# Editing a minibinder at a phenylalanine site of a sulfotransferase

A phenylalanine stood out from a helix of the target, a sulfotransferase family protein from Marinicauda salina. Around it lay prolines, leucines and other aromatic rings, with an arginine on a nearby loop. A 77-residue minibinder met this site with three helices. All structures and binding effects were computer predictions, not measurements.

Target sequence: MNRFLFILSPPNSGSTALIRLLQTSANTSILKSRKGEGQFVLGAAPFLLYNSLNSKKIIPWRFIKMCWMGSWDTSKNVLVEKTPGNLFRVEELEEWFRPANYIISIRDPYAFSEGLIRRHYKHKSYTWAAQFWIKFARYQKENIELLGRKAVSTRYEDFTDQPAELVRALRKQIDMLDDIDYRRSMKVHSLDGSVERPLTNLNDKQIARLSPEQIAEITRVLSREPELLDYFGYELMD

Starting binder: SYDEIFGQFTDEDFEMIAEVLTDIVDDIMDDPEARKKNIVALKGLLFMLENADQSKPNIRFLKRVVKKLIKRLEAAQ

The predicted pose of the binder on its target:
């Protein structure tokens, strides 16, 4: 019997590295679609890729599941899926995909905001980016509470700086992942051509690209949600 | 309903979807098993489009794209 493993991760929060980690196991099936994401599976793309930040989309999950089951190597015990929008729809995932486990991730809001604007939404403000961090963080907090022992939660900073802790937690929850090997070199670029590199925390480099005014803009938004930052162990920047 | 699902899409969304579907077909053309599985998936998508509001130009547009992609994949088999 197959087990589903969903990576629930906002964009720009290191989920490609999580895919690469899981890929070291002989017991996992990673989708061959771009970035290992189910939203790039041909039949699923129309319904998942569009408007990925919309938490209220109507998803034809029976059809999506059929497409993903056709794409996975179902001889593997653990079928892995990552699509950022899935973090909005955990109750639907629980309905359509059983049994399932989850990896819940989040990243420092300043580094997240820098990456979101620079890579995807250059015409949006850092206010807008910080507001989306709050939206993602609220969902991830609710997801952690809802999923309980089905989920392993981590921060990008913790995963990149101390990957052994994440691996230990995954092995404990999912026996079939005993063979994960985080020490193998991992590629950090998605489609540029392959260069093997160690996993590296890029927060300092990305945060250094923000001006003091941009940092203040993000802080102003985040200061409205001190409980949420405390929950994930993040601090405001001055 | 299919009308409700497709009613969520803007004109730009239909265009982006058509481009993404085409790019994915291009990526899998050299994999016979992927071609076979994706023919099934595209026929499922075509069925949904055929059961949506045919008076909508964007539904007709996406149907044409999907039919063309199915033909490309079948010809490579």
């Amino acid at each position: 019997m197959n087990r589903f493993l969903f990576i629930l991760s906002p964009p720009n929060s290191g989920s490609t590295a999580l895919i690469r980690l899981l890929q070291t196991s002989a017991n996992t099936s990673i989708l061959k679609s771009r970035k290992g994401e189910g939203q790039f599976v041909l039949g699923a793309a129309p319904f998942l890729l569009y408007n990925s930040l919309n938490s209220k989309k109507i998803i034809p999950w029976r059809f999506i599941k059929m497409c993903w089951m056709g794409s996975w190597d179902t001889s593997k015990n653990v079928l892995v899926e990552k699509t950022p929008g899935n973090l909005f729809r955990v109750e639907e995932l629980e309905e359509w995909f059983r049994p399932a486990n989850y990896i819940i991730s989040i990243r420092d809001p300043y580094a997240f905001s820098e990456g979101l604007i620079r890579r995807h939404y250059k015409h949006k403000s850092y206010t807008w980016a910080a507001q989306f961090w709050i939206k993602f963080a609220r969902y991830q907090k609710e997801n952690i509470e809802l999923l309980g022992r089905k989920a392993v939660s981590t921060r990008y900073e913790d995963f990149t700086d101390q990957p052994a802790e994440l691996v230990r937690a995954l092995r404990k929850q999912i026996d079939m992942l005993d063979d994960i090997d985080y020490r193998r070199s991992m590629k950090v670029h998605s489609l540029d051509g392959s260069v093997e590199r160690p996993l590296t925390n890029l927060n300092d480099k990305q945060i250094a690209r923000l001006s003091p005014e941009q940092i203040a803009e993000i802080t102003r938004v985040l200061s409205r949600e001190p409980e949420l930052l405390d929950y994930f162990g993040y601090e405001l920047m001055d | 309903s299919y009308d409700e699902i497709f009613g969520q899409f803007t004109d730009e969304d239909f265009e982006m979807i058509a481009e993404v579907l085409t790019d994915i077909v291009d990526d899998i053309m050299d994999d016979p098993e992927a071609r076979k599985k994706n023919i099934v998936a595209l026929k499922g998508l075509l069925f949904m489009l055929e059961n949506a509001d045919q008076s909508k130009p964007n539904i007709r547009f996406l149907k044409r794209v999907v039919k063309k992609l199915i033909k490309r994949l079948e010809a490579a088999q």

Each round edited the template, meaning the best design so far, and was compared with it. Edits always refer to the binder.

## Helix 2 and the start of helix 3

Round 1 made p.Asp13Ile in helix 2, where the aspartate had rested against target Tyr50. The predicted outcome for engagement of the target was a large loss. Isoleucine kept no stable contact, which suggested that the short polar side chain suited the tyrosine better than a branched hydrocarbon did.

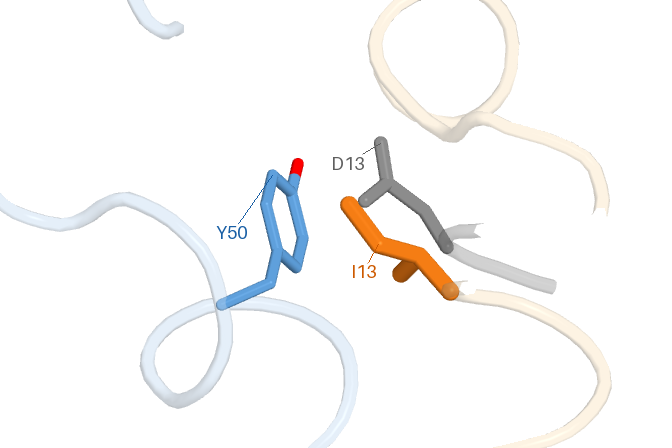
The p.Asp13Ile edit near target Tyr50, with the old side chain gray, the new one orange and target residues blue. In every panel, a dashed line is a polar contact in that particular model; the text goes by what most predictions agree on, which may be fewer bonds.

Round 2 made p.Asn38Gly in helix 3, removing a side chain that had pressed on target Leu42. Following this edit, predicted binding was greatly enhanced, and the design became the template. Glycine only grazed that leucine. Losing a polar amide beside a nonpolar residue may have relieved crowding or the cost of shedding water.

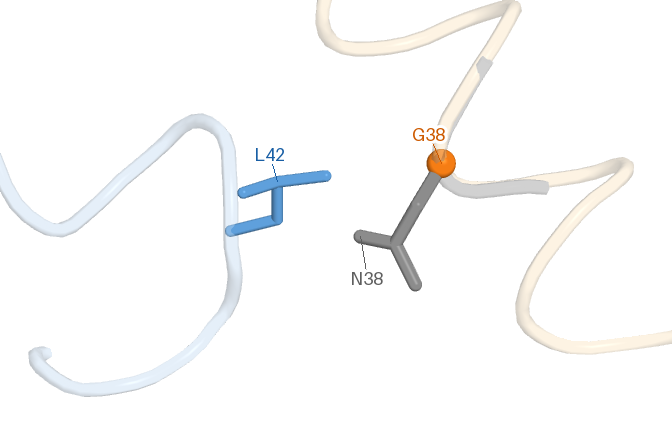
The p.Asn38Gly edit beside target Leu42.

Round 3 made p.Leu21His in helix 2, where leucine had lain against target Leu42 and Pro46. This binder was predicted to bind more loosely than the template. Histidine kept both partners, reached target Ala45 and hydrogen-bonded to the backbone of target Gly43, while binder Ile17 lost target Tyr50. The new bond probably did not repay placing a polar ring on a greasy patch.

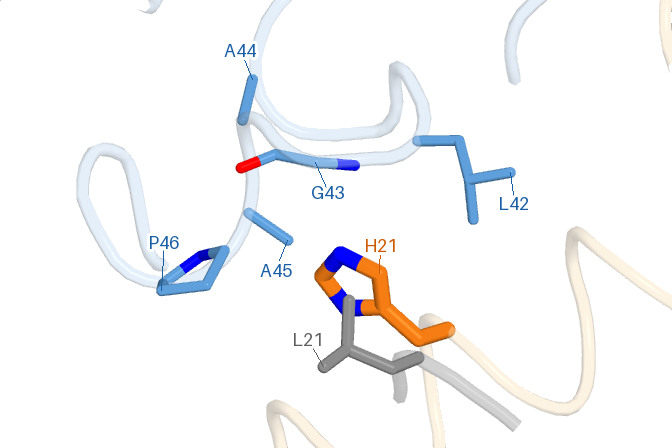
The p.Leu21His edit with target Leu42, Gly43, Ala45 and Pro46.

## Around target Phe47 and Phe63

Round 4 combined p.Phe6Tyr in helix 1 with p.Phe9Tyr in the following loop. Both rings had leaned on target Phe47. The computed outcome was a large loss. Tyr6 stayed in contact, but Tyr9 left for target Lys57 and a hydrogen bond to the backbone of target Pro46, and binder Leu21 lost target Leu42. The hydroxyls may have disturbed the nonpolar cluster, though neither was tested alone.

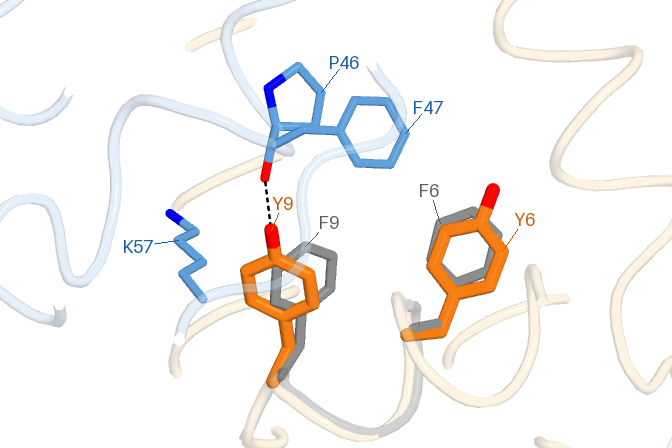
The p.Phe6Tyr and p.Phe9Tyr edits with target Pro46, Phe47 and Lys57.

Round 5 paired p.Ala41Pro and p.Gly44Ala in helix 3. Ala41 had brushed target Gly43, Phe63, Met66 and Cys67, and Gly44 had skimmed target Phe63. Following these edits, predicted binding was reduced. Ala44 settled on Phe63 and Pro41 made only light contacts, while binder Lys37 lost target Gly70 and binder Leu21 lost target Leu42. Proline lacks the backbone NH that a helix uses, so distortion was plausible, as was crowding by the new methyl group.

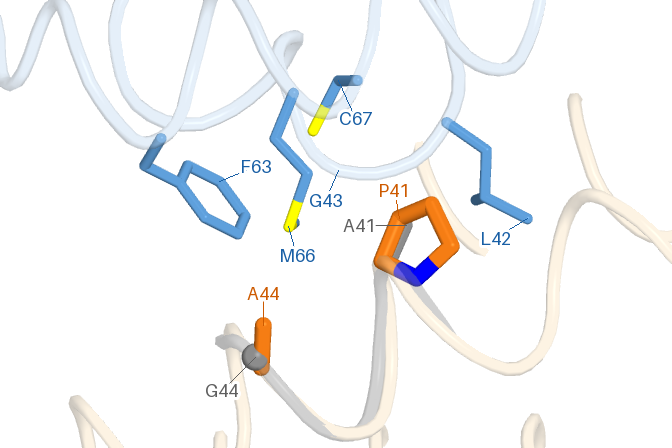
The p.Ala41Pro and p.Gly44Ala edits with target Leu42, Gly43, Phe63, Met66 and Cys67.

Round 6 made p.Leu45Tyr in helix 3, where leucine had sat on target Phe47. This binder was expected to bind far more loosely. Tyrosine touched target Pro46 as well as Phe47, so the contacts alone did not explain the drop. The ring may have been too bulky.

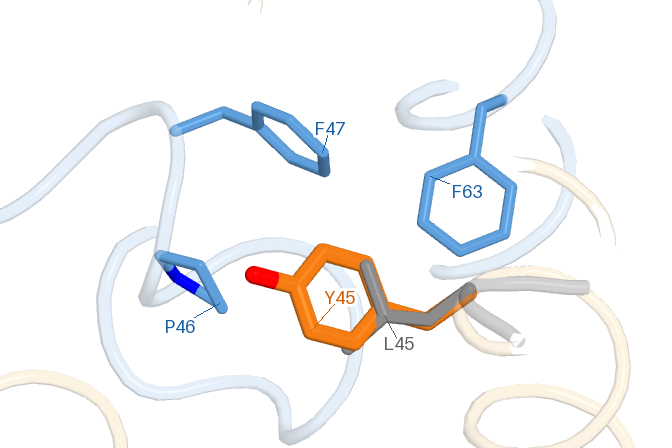
The p.Leu45Tyr edit with target Pro46, Phe47 and Phe63.

## The middle of helices 2 and 3

Round 7 made p.Leu21Ala, shortening the side chain that had spanned target Leu42 and Pro46. The modelled outcome for engagement was a large loss. Alanine no longer reached the proline and scarcely met the leucine, probably leaving a gap in the hydrophobic packing.

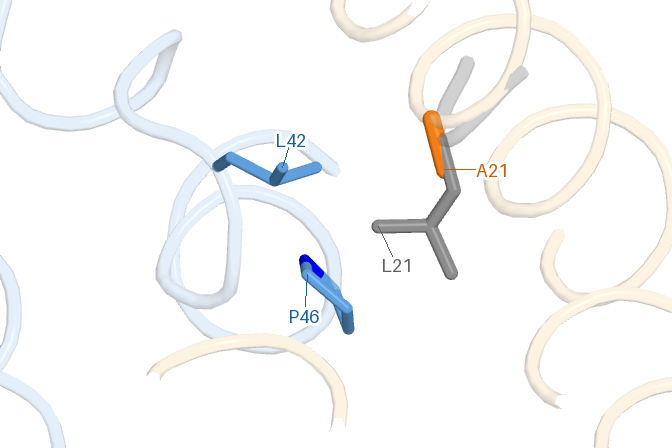
The p.Leu21Ala edit with target Leu42 and Pro46.

Round 8 made p.Gly44Asp on its own, at the glycine that had lightly touched target Phe63. Following the edit, predicted binding was reduced. Aspartate pressed on target Phe63 and Met66, and binder Leu21 lost target Leu42, as in round 5. A side chain here may have nudged the proteins apart, and these neighbors offered a charge no partner.

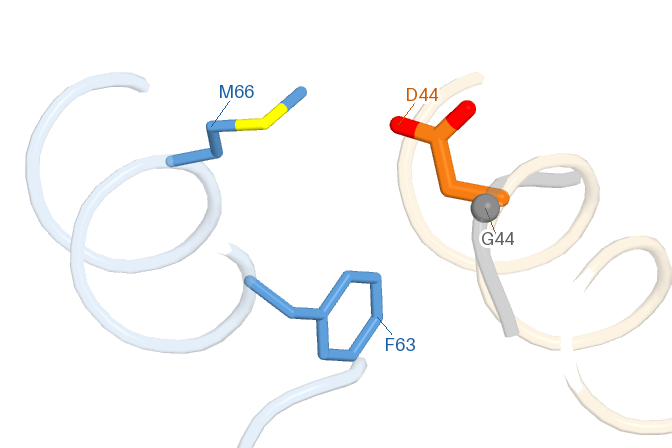
The p.Gly44Asp edit with target Phe63 and Met66.

Round 9 made p.Leu21Val, again at the contact with target Leu42 and Pro46. This binder was predicted to bind much like the template, which stayed in place. Valine held only the proline, and binder Ile17 lost target Tyr50. Set beside alanine and histidine, this suggested that a nonpolar side chain long enough to reach Pro46 was sufficient.

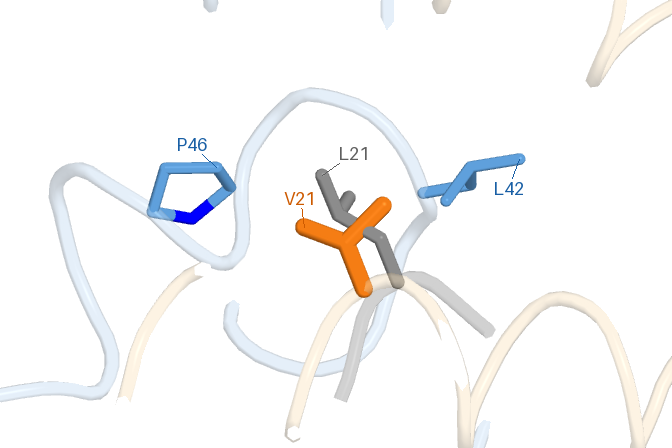
The p.Leu21Val edit with target Leu42 and Pro46.

## Helix 1 and its neighbors across the site

Round 10 combined p.Ile5Leu in helix 1 with p.Asp27Glu in helix 2. Ile5 had contacted target Phe47 and Pro60, and Asp27 had formed a salt bridge with target Arg34. The predicted outcome was an improvement, and both edits entered the template. Leu5 added target Ile58 to the earlier partners, while Glu27 preserved the bridge. Broader packing or a longer reach to the arginine could have helped.

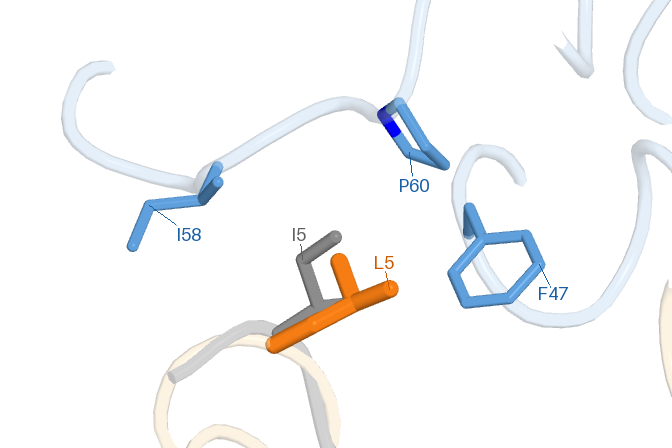
The p.Ile5Leu edit with target Phe47, Ile58 and Pro60.

Round 11 paired p.Phe9Leu with p.Leu45Asn. Phe9 had covered target Pro46 and Phe47, and Leu45 had also met Phe47. Following these edits, predicted binding was essentially unaltered, and neither was kept. Leu9 only brushed target Pro46 and Lys57, while Asn45 lay against target Gly43 and hydrogen-bonded to its backbone. Binder Met16 and Ile17 lost target Tyr50, and binder Leu21 lost target Leu42. The new bond may have compensated, but the contacts did not readily explain the tie.

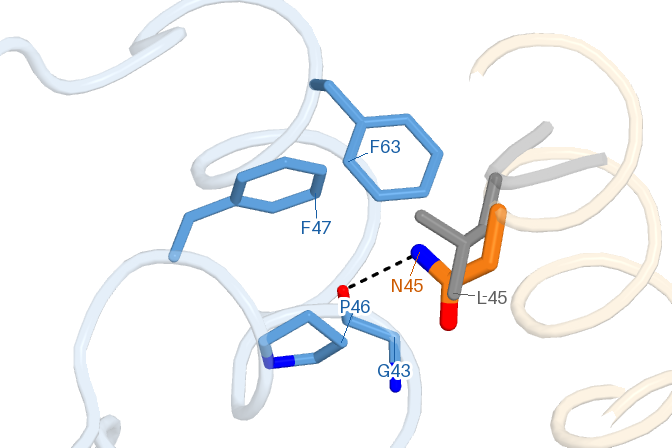
The p.Leu45Asn edit with target Gly43, Pro46, Phe47 and Phe63.

Round 12 made p.Leu5Phe and p.Gln8Leu in helix 1. Leu5 had nestled among target Phe47, Ile58 and Pro60, and Gln8 had touched Ile58 and hydrogen-bonded to its backbone. This binder was expected to bind more loosely. Phe5 added target Ile59, but Leu8, unable to make the bond, shifted to target Lys57, and binder Phe9 lost target Phe47. Either the missing bond or the larger ring could have been responsible.

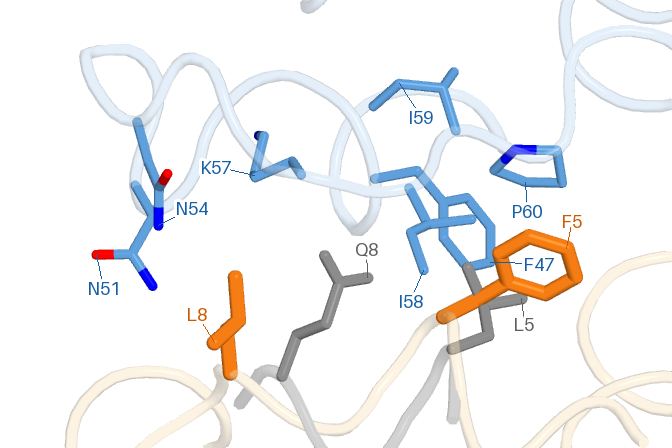
The p.Leu5Phe and p.Gln8Leu edits with target Phe47, Lys57, Ile58, Ile59 and Pro60.

Round 13 made p.Leu5Ala alone, trimming the leucine that had met target Phe47, Ile58 and Pro60. The computed outcome was a large loss. Alanine retained Phe47 and Pro60 but not Ile58, and binder Met16 and Ile17 lost target Tyr50. A methyl group was probably too small to fill this hydrophobic corner.

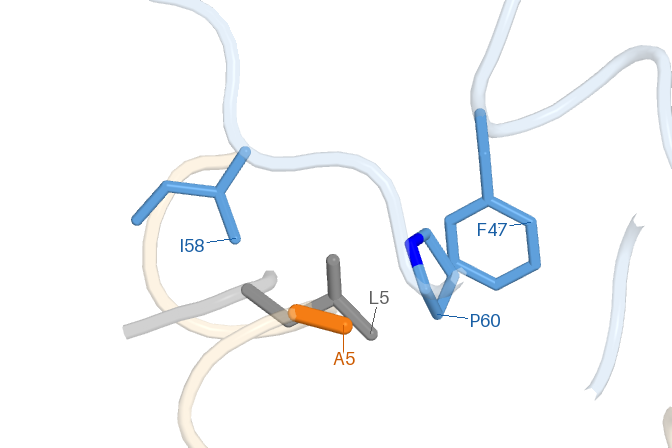
The p.Leu5Ala edit with target Phe47, Ile58 and Pro60.

## The Arg34 side and the face of helix 3

Round 14 combined p.Glu27Lys with p.Ala41Leu. Glu27 had paired with target Arg34, while Ala41 had grazed target Gly43, Phe63, Met66 and Cys67. Following these edits, predicted binding was greatly reduced. Lys27 put a positive charge beside the arginine, Leu41 rested on target Cys67, and contacts with target Tyr50 and Leu42 were lost elsewhere. Repulsion was a likely cause, although the leucine's share remained unknown.

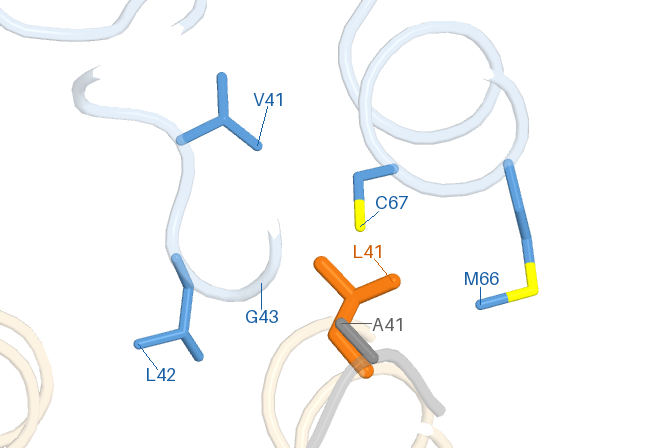
The p.Ala41Leu edit with target Val41, Leu42, Gly43, Met66 and Cys67.

Round 15 paired p.Asp23Asn in helix 2 with p.Leu45Ile. Asp23 had only skirted target Arg34, and Leu45 had leaned on target Phe47. This binder was predicted to bind about as well as the template and was not adopted. Asn23 remained marginal, Ile45 traded Phe47 for target Gly43, Pro46 and Phe63, and binder Met16 and Ile17 lost target Tyr50. Position 45 seemed to accommodate various medium-sized side chains.

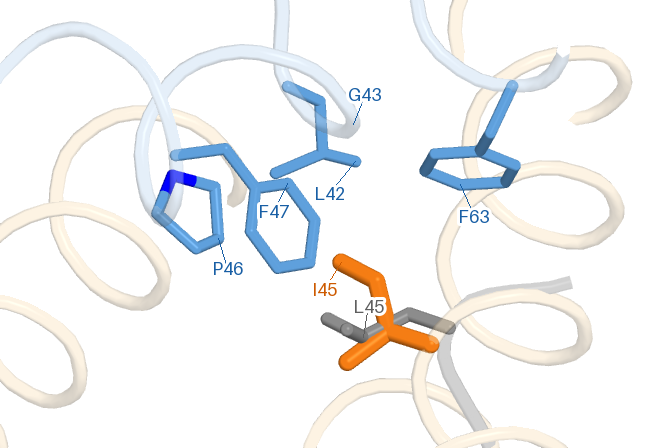
The p.Leu45Ile edit with target Gly43, Pro46, Phe47 and Phe63.

Round 16 made p.Asp23Glu and p.Ala41His, replacing residues with only faint contacts, Asp23 to target Arg34 and Ala41 around target Gly43 and Cys67. The modelled outcome was no real change, so the template stood. Glu23 formed a salt bridge with Arg34, and His41 touched Gly43 and Cys67 and hydrogen-bonded to their backbones. The cost of stripping water from these groups may have offset their new bonds.

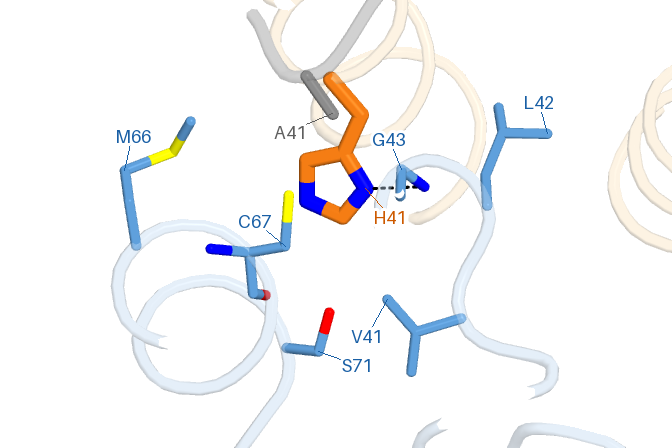
The p.Ala41His edit with target Leu42, Gly43, Met66, Cys67 and Ser71.

Round 17 combined p.Ile24Leu in helix 2 with p.Ala41Gln. Ile24 had lain on target Phe40 and Leu42, and Ala41 still had its light contacts near target Gly43 and Cys67. Following these edits, predicted binding was enhanced, and both were kept. Leu24 retained the same partners. Gln41 touched target Cys67 and hydrogen-bonded to target Ser71 and the backbones of target Leu42 and Gly43. Its flexible amide plausibly fitted these polar groups well, though the leucine may also have contributed.

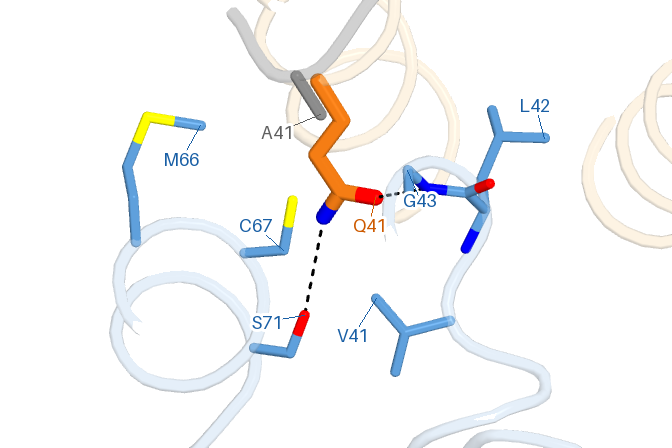
The p.Ala41Gln edit with target Leu42, Gly43, Met66, Cys67 and Ser71.

## What the predictions favored at this site

The round 17 design was the best overall, carrying p.Ile5Leu, p.Ile24Leu, p.Asp27Glu, p.Asn38Gly and p.Ala41Gln. It was predicted to bind far better than the starting binder, with a confidently modelled interface.

Final binder: SYDELFGQFTDEDFEMIAEVLTDLVDEIMDDPEARKKGIVQLKGLLFMLENADQSKPNIRFLKRVVKKLIKRLEAAQ

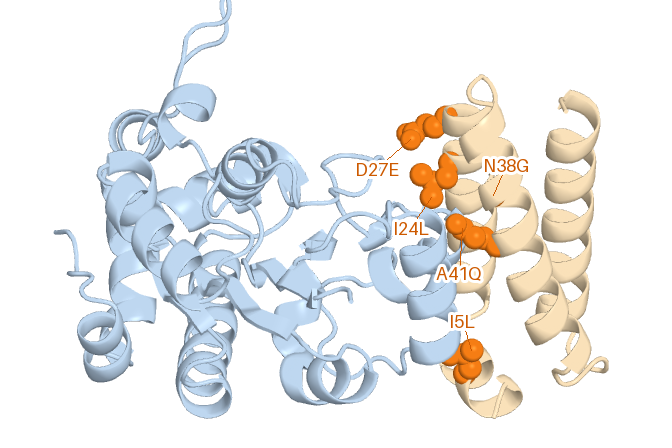
The final complex, with the target pale blue, the binder pale orange and side chains that differ from the start as orange spheres.

The predictions favored a hydrophobic center. Binder Leu5, Phe6, Phe9, Leu45 and Met48 gathered around target Phe47, while binder Ile17, Leu21, Leu24, Val25 and Leu42 covered the patch formed by target Phe40, Leu42 and Pro46. Medium-sized aliphatic side chains suited binder positions 5 and 21, and position 45 tolerated isoleucine or asparagine in paired edits.

Around that center, the favored design placed polar groups at specific partners: binder Asp13 at target Tyr50, Gln8 at the backbone of target Ile58, an acidic residue 27 at target Arg34, and Gln41 at target Ser71 and the nearby backbone. Glycine was preferred at binder positions 38 and 44.

The predictions argued against alanine at binder positions 5 and 21, isoleucine at 13, histidine at 21, aspartate at 44 and tyrosine at 45. Less certainly, because they came in pairs, they disfavored tyrosines at 6 and 9, phenylalanine at 5 with leucine at 8, proline at 41 and a positive charge facing target Arg34.